The surface this nanobody covers is a mostly helical face of a Sel1 repeat family protein from Nitrosomonadales, where a hydrophobic patch lies among polar and charged side chains. Every structure and outcome here is computed, with no experimental confirmation.

Target sequence: MYHNGQGVVSDHAEAVRWWRLAAAQGNVNAQSGLGVMYGNGKGVTRDYVRAHMWFDLGAASGSTDSANNRDLIAKRMTPKQIAEAQRVAAECKNKSFKGCD

Starting nanobody: QVQLQESGGGLVQAGGSLTLSCAVSGLDGFGGGMGWFRQAPGKEREFVAAILRFDGRTYYTDSVKGRFTISRDNAKNTVFLQMNSLKPEDTAVYYCAAMALLDSSGIYNHEGYDYWGQGTQVTVSS

Computed backbone of the complex, before any changes:
Amino acid sequence: MYHNGQGVVSDHAEAVRWWRLAAAQGNVNAQSGLGVMYGNGKGVTRDYVRAHMWFDLGAASGSTDSANNRDLIAKRMTPKQIAEAQRVAAECKNKSFKGCD
Amino acid sequence: QVQLQESGGGLVQAGGSLTLSCAVSGLDGFGGGMGWFRQAPGKEREFVAAILRFDGRTYYTDSVKGRFTISRDNAKNTVFLQMNSLKPEDTAVYYCAAMALLDSSGIYNHEGYDYWGQGTQVTVSS
Repeated sequence: MYHNGQGVVSDHAEAVRWWRLAAAQGNVNAQSGLGVMYGNGKGVTRDYVRAHMWFDLGAASGSTDSANNRDLIAKRMTPKQIAEAQRVAAECKNKSFKGCD
Repeated sequence: QVQLQESGGGLVQAGGSLTLSCAVSGLDGFGGGMGWFRQAPGKEREFVAAILRFDGRTYYTDSVKGRFTISRDNAKNTVFLQMNSLKPEDTAVYYCAAMALLDSSGIYNHEGYDYWGQGTQVTVSS
């Protein structure tokens, strides 16, 4: 049962798995959710580059929350990390959001 | 380091008012959003109110709507909970909480908040 809902790692890992499938279909809420999970290290190892990438993609689809979160996470990143996040976001968009994780 | 410090708790008679404050440091402002939760003896911690960083949208649990107001002062990095028309069932330890990033799916759930204060006791006597 995935719903031993007391914040165990397996619950977050399952959420990430489902959000990856939806994000690959262009779901803006899933892209934002992945950004939060990577930014906070919930269900995945914390990864600001991946967080920024997913927020960037959600923002490009019109999500103001994603744009705001991208700007927040950017304050915790080096210019090199931001450039890498922008590069992988462009690659992900070119692949229609497939295989971006 | 992120720190949240609540103040303003105390004893108040039913029907009275109280203002809680939460001083926020180390979160580059208010992160993605701020919330108040409360925990009565023997009960689970429950959502009370939240205010989002970027657009100031507010959320309230049904039992406090019309009585409580969440607000913030950006110059002082402080979040407030104005509590009016207090009832004995409002008696609880009140916690200030912060989202590091905005998680709109986690607004009502304590697991959506990454940083917590130590709590301040509010006691409403009949």

Numbering runs sequentially along each chain and follows no antibody scheme. At the start, Leu101 in the binder's CDR3 rests on target Val36, Gly39, Phe55, Asn69, Leu72 and Ile73. Phe54 in CDR2 lies against target Asn68 and Leu72. Binder Asp28, Arg57 and Asp114 form salt bridges with target Lys75, Asp65 and Lys42, respectively. Each mutant is built on the best design so far, which I call the template, and compared with it.

The predicted effect of F30S with L102S on binding is unfavorable. Binder position 30, in CDR1, has no stable contact either way. In CDR3, Ser102 keeps the backbone hydrogen bond to target Asn69 but gives up leucine's packing against Asp65. Binder Arg57 also loses its salt bridge to that aspartate, while Asp114 gains a hydrogen bond to target Asn40. The losses around Asp65 may explain the result, though the two substitutions cannot be separated.

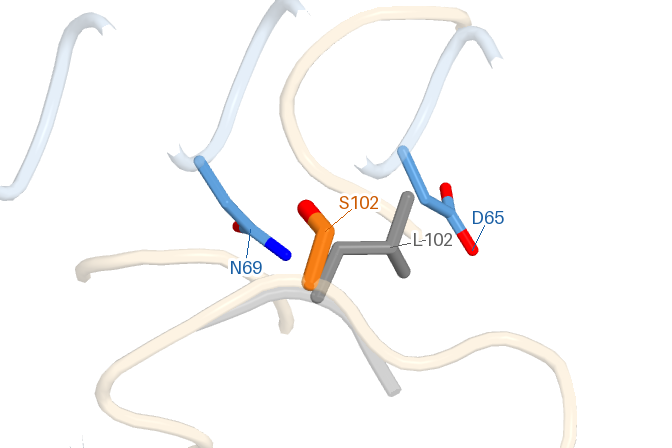
L102S beside target Asp65 and Asn69, with the old side chain in gray, the new one in orange and target residues in blue. Dashes in these pictures mark polar contacts in a single prediction; the discussion ignores those that don't recur across predictions.

With L102R alone, predicted binding goes down. Arginine retains leucine's contacts and adds a salt bridge to target Asp65, and the backbone of binder Ser104 gains a hydrogen bond there. However, the Arg57 bridge disappears, and binder Asp103 ends up near the like charge of Asp65. The mutant seems to trade one salt bridge for another while picking up a repulsion.

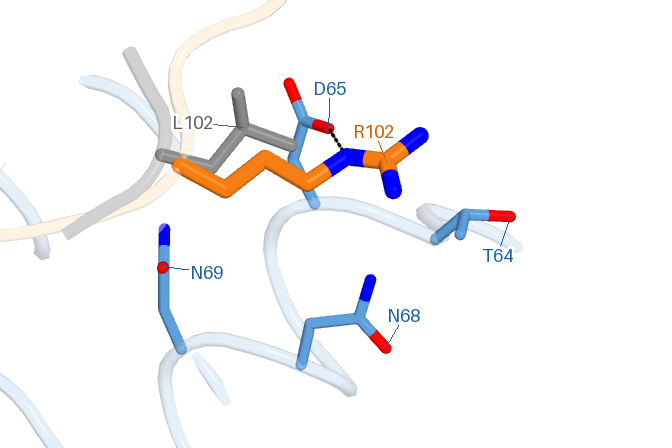
L102R with target Thr64, Asp65, Asn68 and Asn69.

The A100Y, L101T mutant is expected to bind far less strongly than the template. No reliable pose emerges, so there are no new contacts to read. Binder Ala100 only grazes target Asn40 and Leu72, and may have no room for a ring, while threonine is shorter and more polar than the leucine on the hydrophobic patch. Either could be responsible.

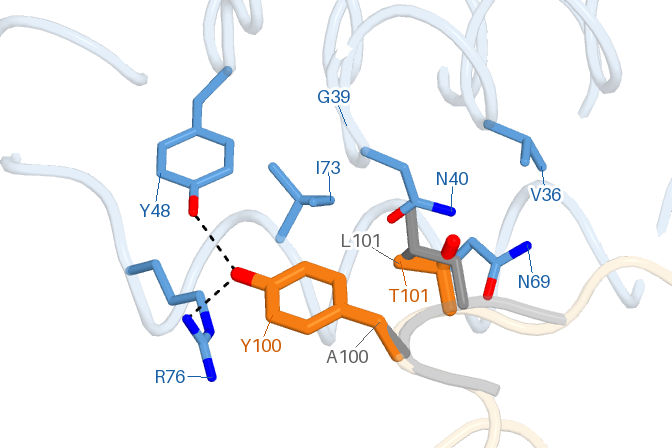
A100Y and L101T near target Val36, Gly39, Asn40, Asn69 and Ile73.

It seems from the prediction that the L102V, D114E mutant binds about as strongly as the template. Valine preserves leucine's contacts with target Asp65 and Asn69. The longer Glu114 exchanges the salt bridge with target Lys42 for packing and a hydrogen bond at Asn40, and binder Asp28 loses its bridge to Lys75. These changes may offset one another, and the starting design remains the template.

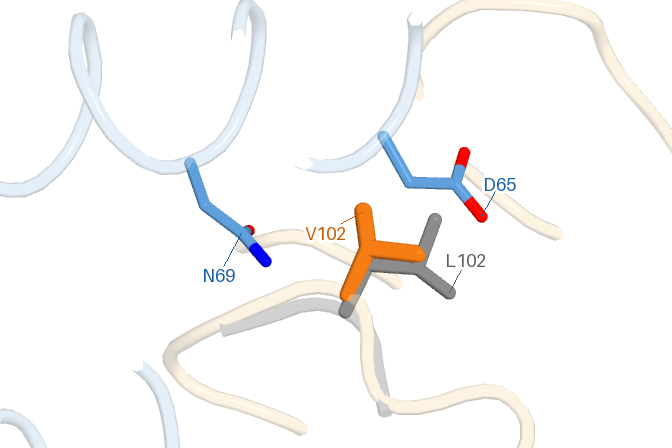
L102V next to target Asp65 and Asn69.

Combining L102R, D103Y and S105P has a favorable predicted effect on binding. The pose shifts, Arg102 again takes over target Asp65 from Arg57, and the Ser104 backbone bonds to that aspartate. Where Asp103 hardly reached target Val36, Tyr103 packs against Trp19, Ser32, Gly33 and Val36 and hydrogen bonds to the backbone of Asn29. Pro105 adds packing on target Asn29, where serine had no lasting contact.

Since L102R alone is unfavorable, the gain appears to need one or both of its partners. Plausibly, tyrosine removes the repulsive charge while covering more surface, and proline stiffens the loop. This mutant becomes the template.

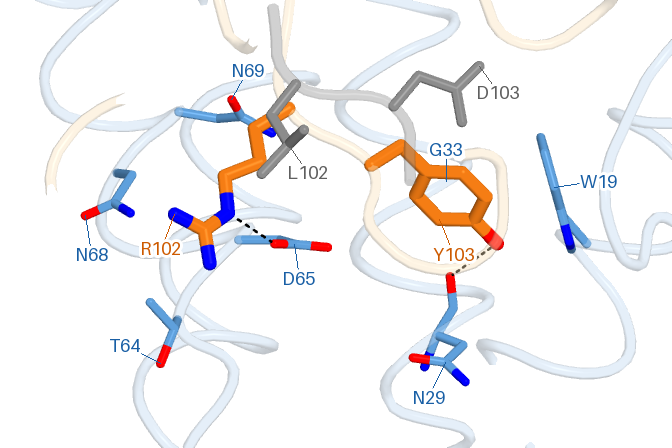
D103Y and L102R with target Trp19, Asn29, Gly33, Asp65 and Asn69.

With A100G, computed binding drops sharply. Alanine's slight contact with target Asn40 and Leu72 hardly accounts for this, yet the glycine mutant has no dependable pose. Removing the methyl group frees the backbone, which may unsettle the loop right beside binder Leu101.

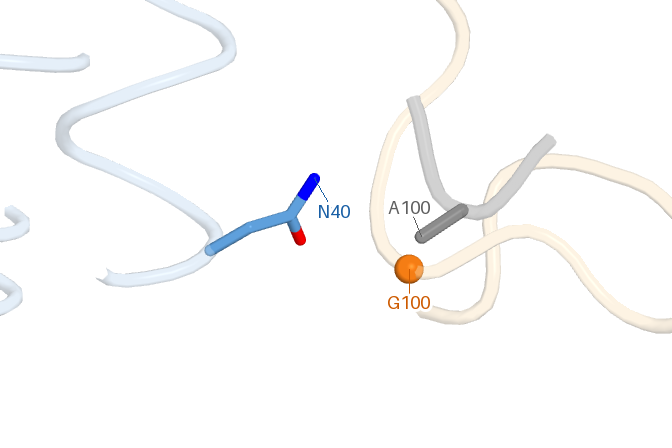
A100G beside target Asn40.

The Y103R mutant is modelled as binding much less strongly than the template, and it cannot be placed on the target with confidence. Tyrosine lays a flat ring against target Trp19 and the small residues nearby. A flexible, charged arginine is probably a poor replacement on that surface, as the starting aspartate may also be.

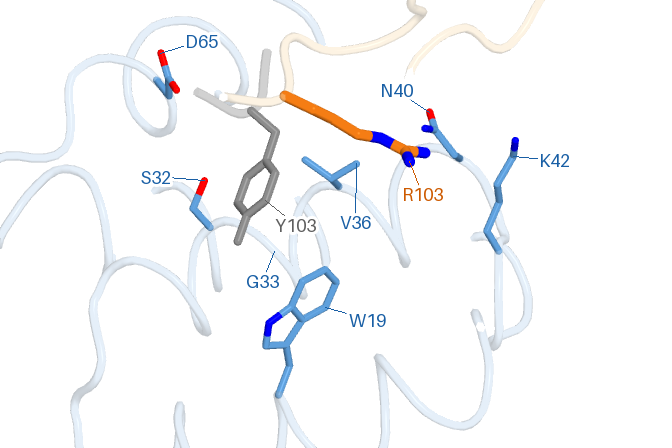
Y103R near target Trp19, Ser32, Gly33 and Val36.

The L101M, R102L mutant appears to bind far more weakly than the template in the prediction. Methionine covers most of leucine's patch, dropping target Leu72 and adding Asn40. Leu102 still packs on target Asp65 and bonds to Asn69 through its backbone, but cannot form the salt bridge. The pose shifts, and binder Tyr103 loses its hydrogen bond to Asn29. The missing charge, the altered fit or both could be the cause.

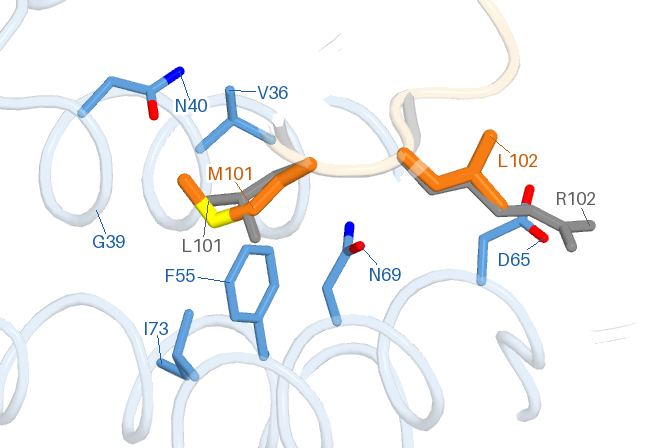
L101M and R102L with target Val36, Phe55, Asp65, Asn69 and Ile73.

For A100V with L101I, the computed effect on binding is strongly unfavorable, and no trustworthy pose is found. Both new side chains are hydrophobic, but both branch at the beta carbon. Bulk so close to the backbone may distort the stretch of CDR3 that meets the target's hydrophobic patch.

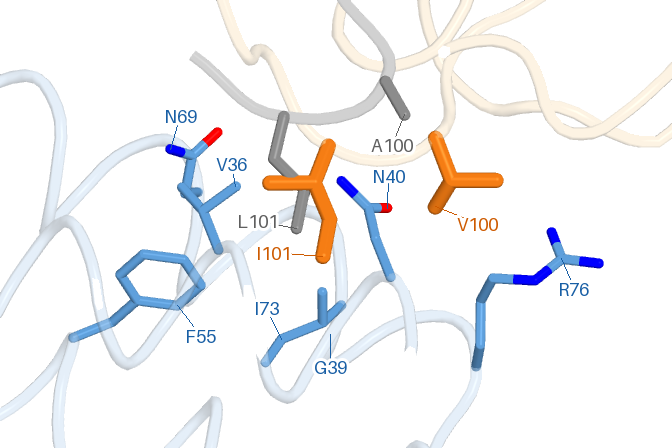
A100V and L101I near target Val36, Gly39, Asn40, Phe55 and Ile73.

With L101I by itself, predicted binding falls steeply. Isoleucine keeps target Gly39, Phe55 and Asn69 and picks up Asn40, but loses Val36, Leu72 and Ile73. Binder Pro105 also comes off target Asn29. Leucine and isoleucine are isomers, so the patch seems to select for shape as well as hydrophobicity.

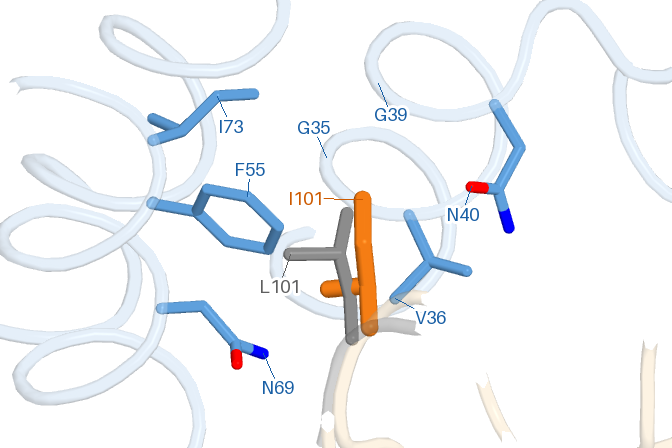
L101I with target Val36, Gly39, Asn40, Phe55, Asn69 and Ile73.

The G32A mutant is expected to bind much more weakly than the template. This CDR1 glycine has no persistent target contact, and alanine just brushes target Asn69 and Leu72. Even so, the pose moves: binder Tyr103 loses its bond to Asn29 and its packing on target Ser32, and Ser104 loses its backbone bond to Asp65. The methyl group may act as a wedge, or the loop may need a conformation that favors glycine.

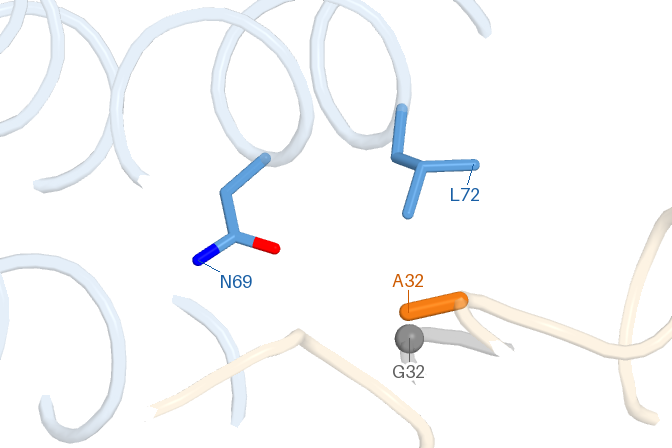
G32A beside target Asn69 and Leu72.

It looks as though the S104T mutant binds more strongly than the template, going by the prediction. Serine and threonine both hydrogen bond to target Asp65 through backbone and side chain, so the contacts do not explain the gain. Threonine's branch might hold the loop more firmly in its bound shape. S104T is carried forward into the template.

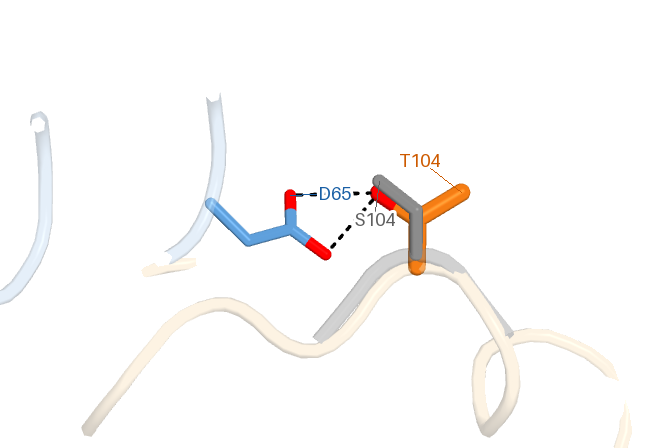
S104T with target Asp65.

The modelled effect of L101V on binding is very unfavorable, leaving no credible pose. Valine branches at the beta carbon, as isoleucine does, and is one carbon smaller. It probably cannot span the patch from target Val36 to Ile73 the way leucine does.

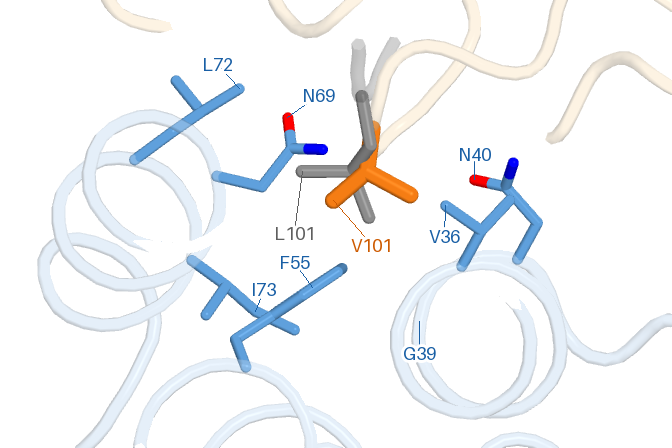
L101V near target Val36, Phe55, Leu72 and Ile73.

With F30S and G33A together, predicted binding goes up. Neither original CDR1 residue has a stable target contact. Ser30 now just reaches target Lys75, and binder Ala33 still has none. The main changes lie elsewhere: binder Asp28 packs on target Leu72 and regains its salt bridge to Lys75, and Arg102 adds a hydrogen bond to Thr64, although Tyr103 comes off Val36.

This suggests an indirect effect through the shape of CDR1. F30S also appears in the unfavorable pairing with L102S, but neither it nor G33A is tested alone, so the credit cannot be assigned. Both join the template.

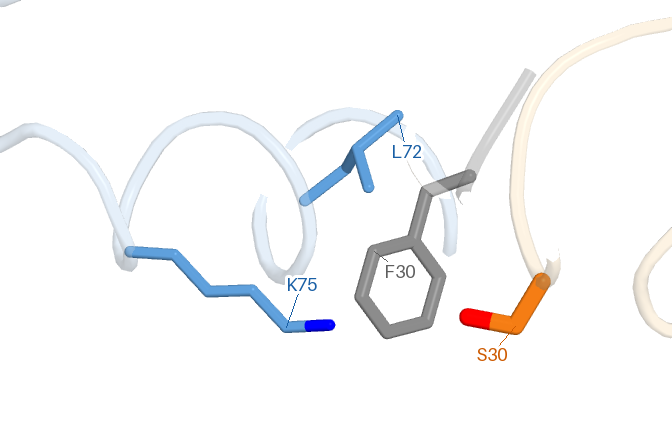
F30S near target Leu72 and Lys75.

The D28W, Y103N mutant is computed to bind far less strongly than the template. Tryptophan packs on target Leu72, Ile73 and Arg76 but sacrifices the salt bridge to Lys75. Asn103 loses tyrosine's ring packing and its bond to target Asn29, and only skims Asp65. Binder Arg102 also lets go of Thr64 and Asn68, and Pro105 of Asn29. The new CDR1 packing apparently cannot make up for so many losses.

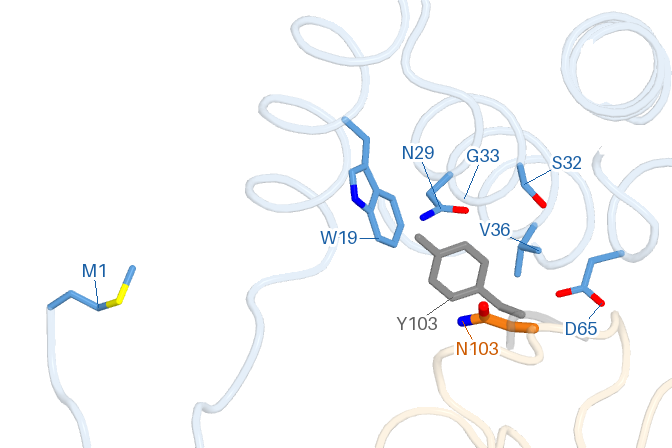
Y103N with target Trp19, Asn29, Ser32, Gly33 and Asp65.

The mutant carrying F54L, L101S and E111A seems, as modelled, to bind much more weakly than the template. It adopts a different pose, in which Leu54 loses phenylalanine's contact with target Asn68 and Ser101 has no stable contact at all. Binder Ala111 lands on target Trp19 and Val36, whereas glutamate lay against His3. Given the other results at position 101, losing leucine is the likeliest cause, though it is not isolated here.

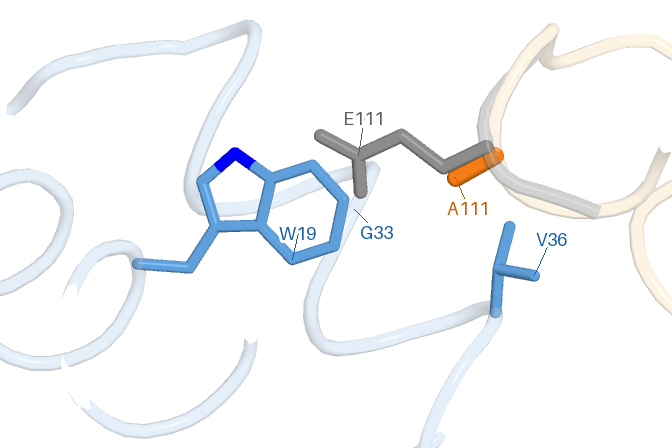
E111A near target Trp19, Gly33 and Val36, with the old binder laid onto the new pose.

The best design overall carries F30S, G33A, L102R, D103Y, S104T and S105P. It is predicted to bind far better than the starting nanobody, with a confidently modelled interface.

Final nanobody: QVQLQESGGGLVQAGGSLTLSCAVSGLDGSGGAMGWFRQAPGKEREFVAAILRFDGRTYYTDSVKGRFTISRDNAKNTVFLQMNSLKPEDTAVYYCAAMALRYTPGIYNHEGYDYWGQGTQVTVSS

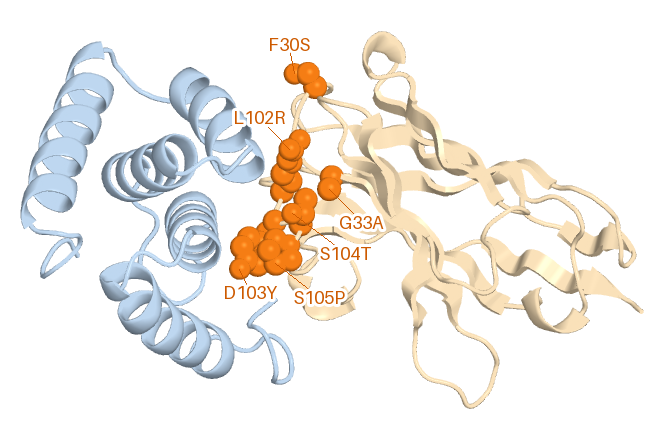
The final complex, with the target in pale blue, the binder in pale orange and side chains that differ from the start as orange spheres.

Against this target, the predictions favor an interface carried by CDR3. Binder position 101 wants leucine on the patch around target Val36, Phe55 and Ile73, and position 103 wants tyrosine, with its ring against Trp19 and a hydrogen bond to the Asn29 backbone. Arg102 and Thr104 engage target Asp65, although arginine features in a gain only alongside Tyr103 and Pro105. Around that core, the favored design has binder Asp28 and Asp114 paired with target Lys75 and Lys42, Phe54 on Asn68 and Glu111 on His3, with the Ser30 and Ala33 pair in CDR1.

The predictions argue against beta-branched residues at binder position 101 and against charged or small polar ones at 103, especially an acid that ends up near target Asp65. They also favor leaving binder Ala100 and Gly32 alone: both have little or no contact with the target, yet a single methyl group removed or added there brings a large predicted loss.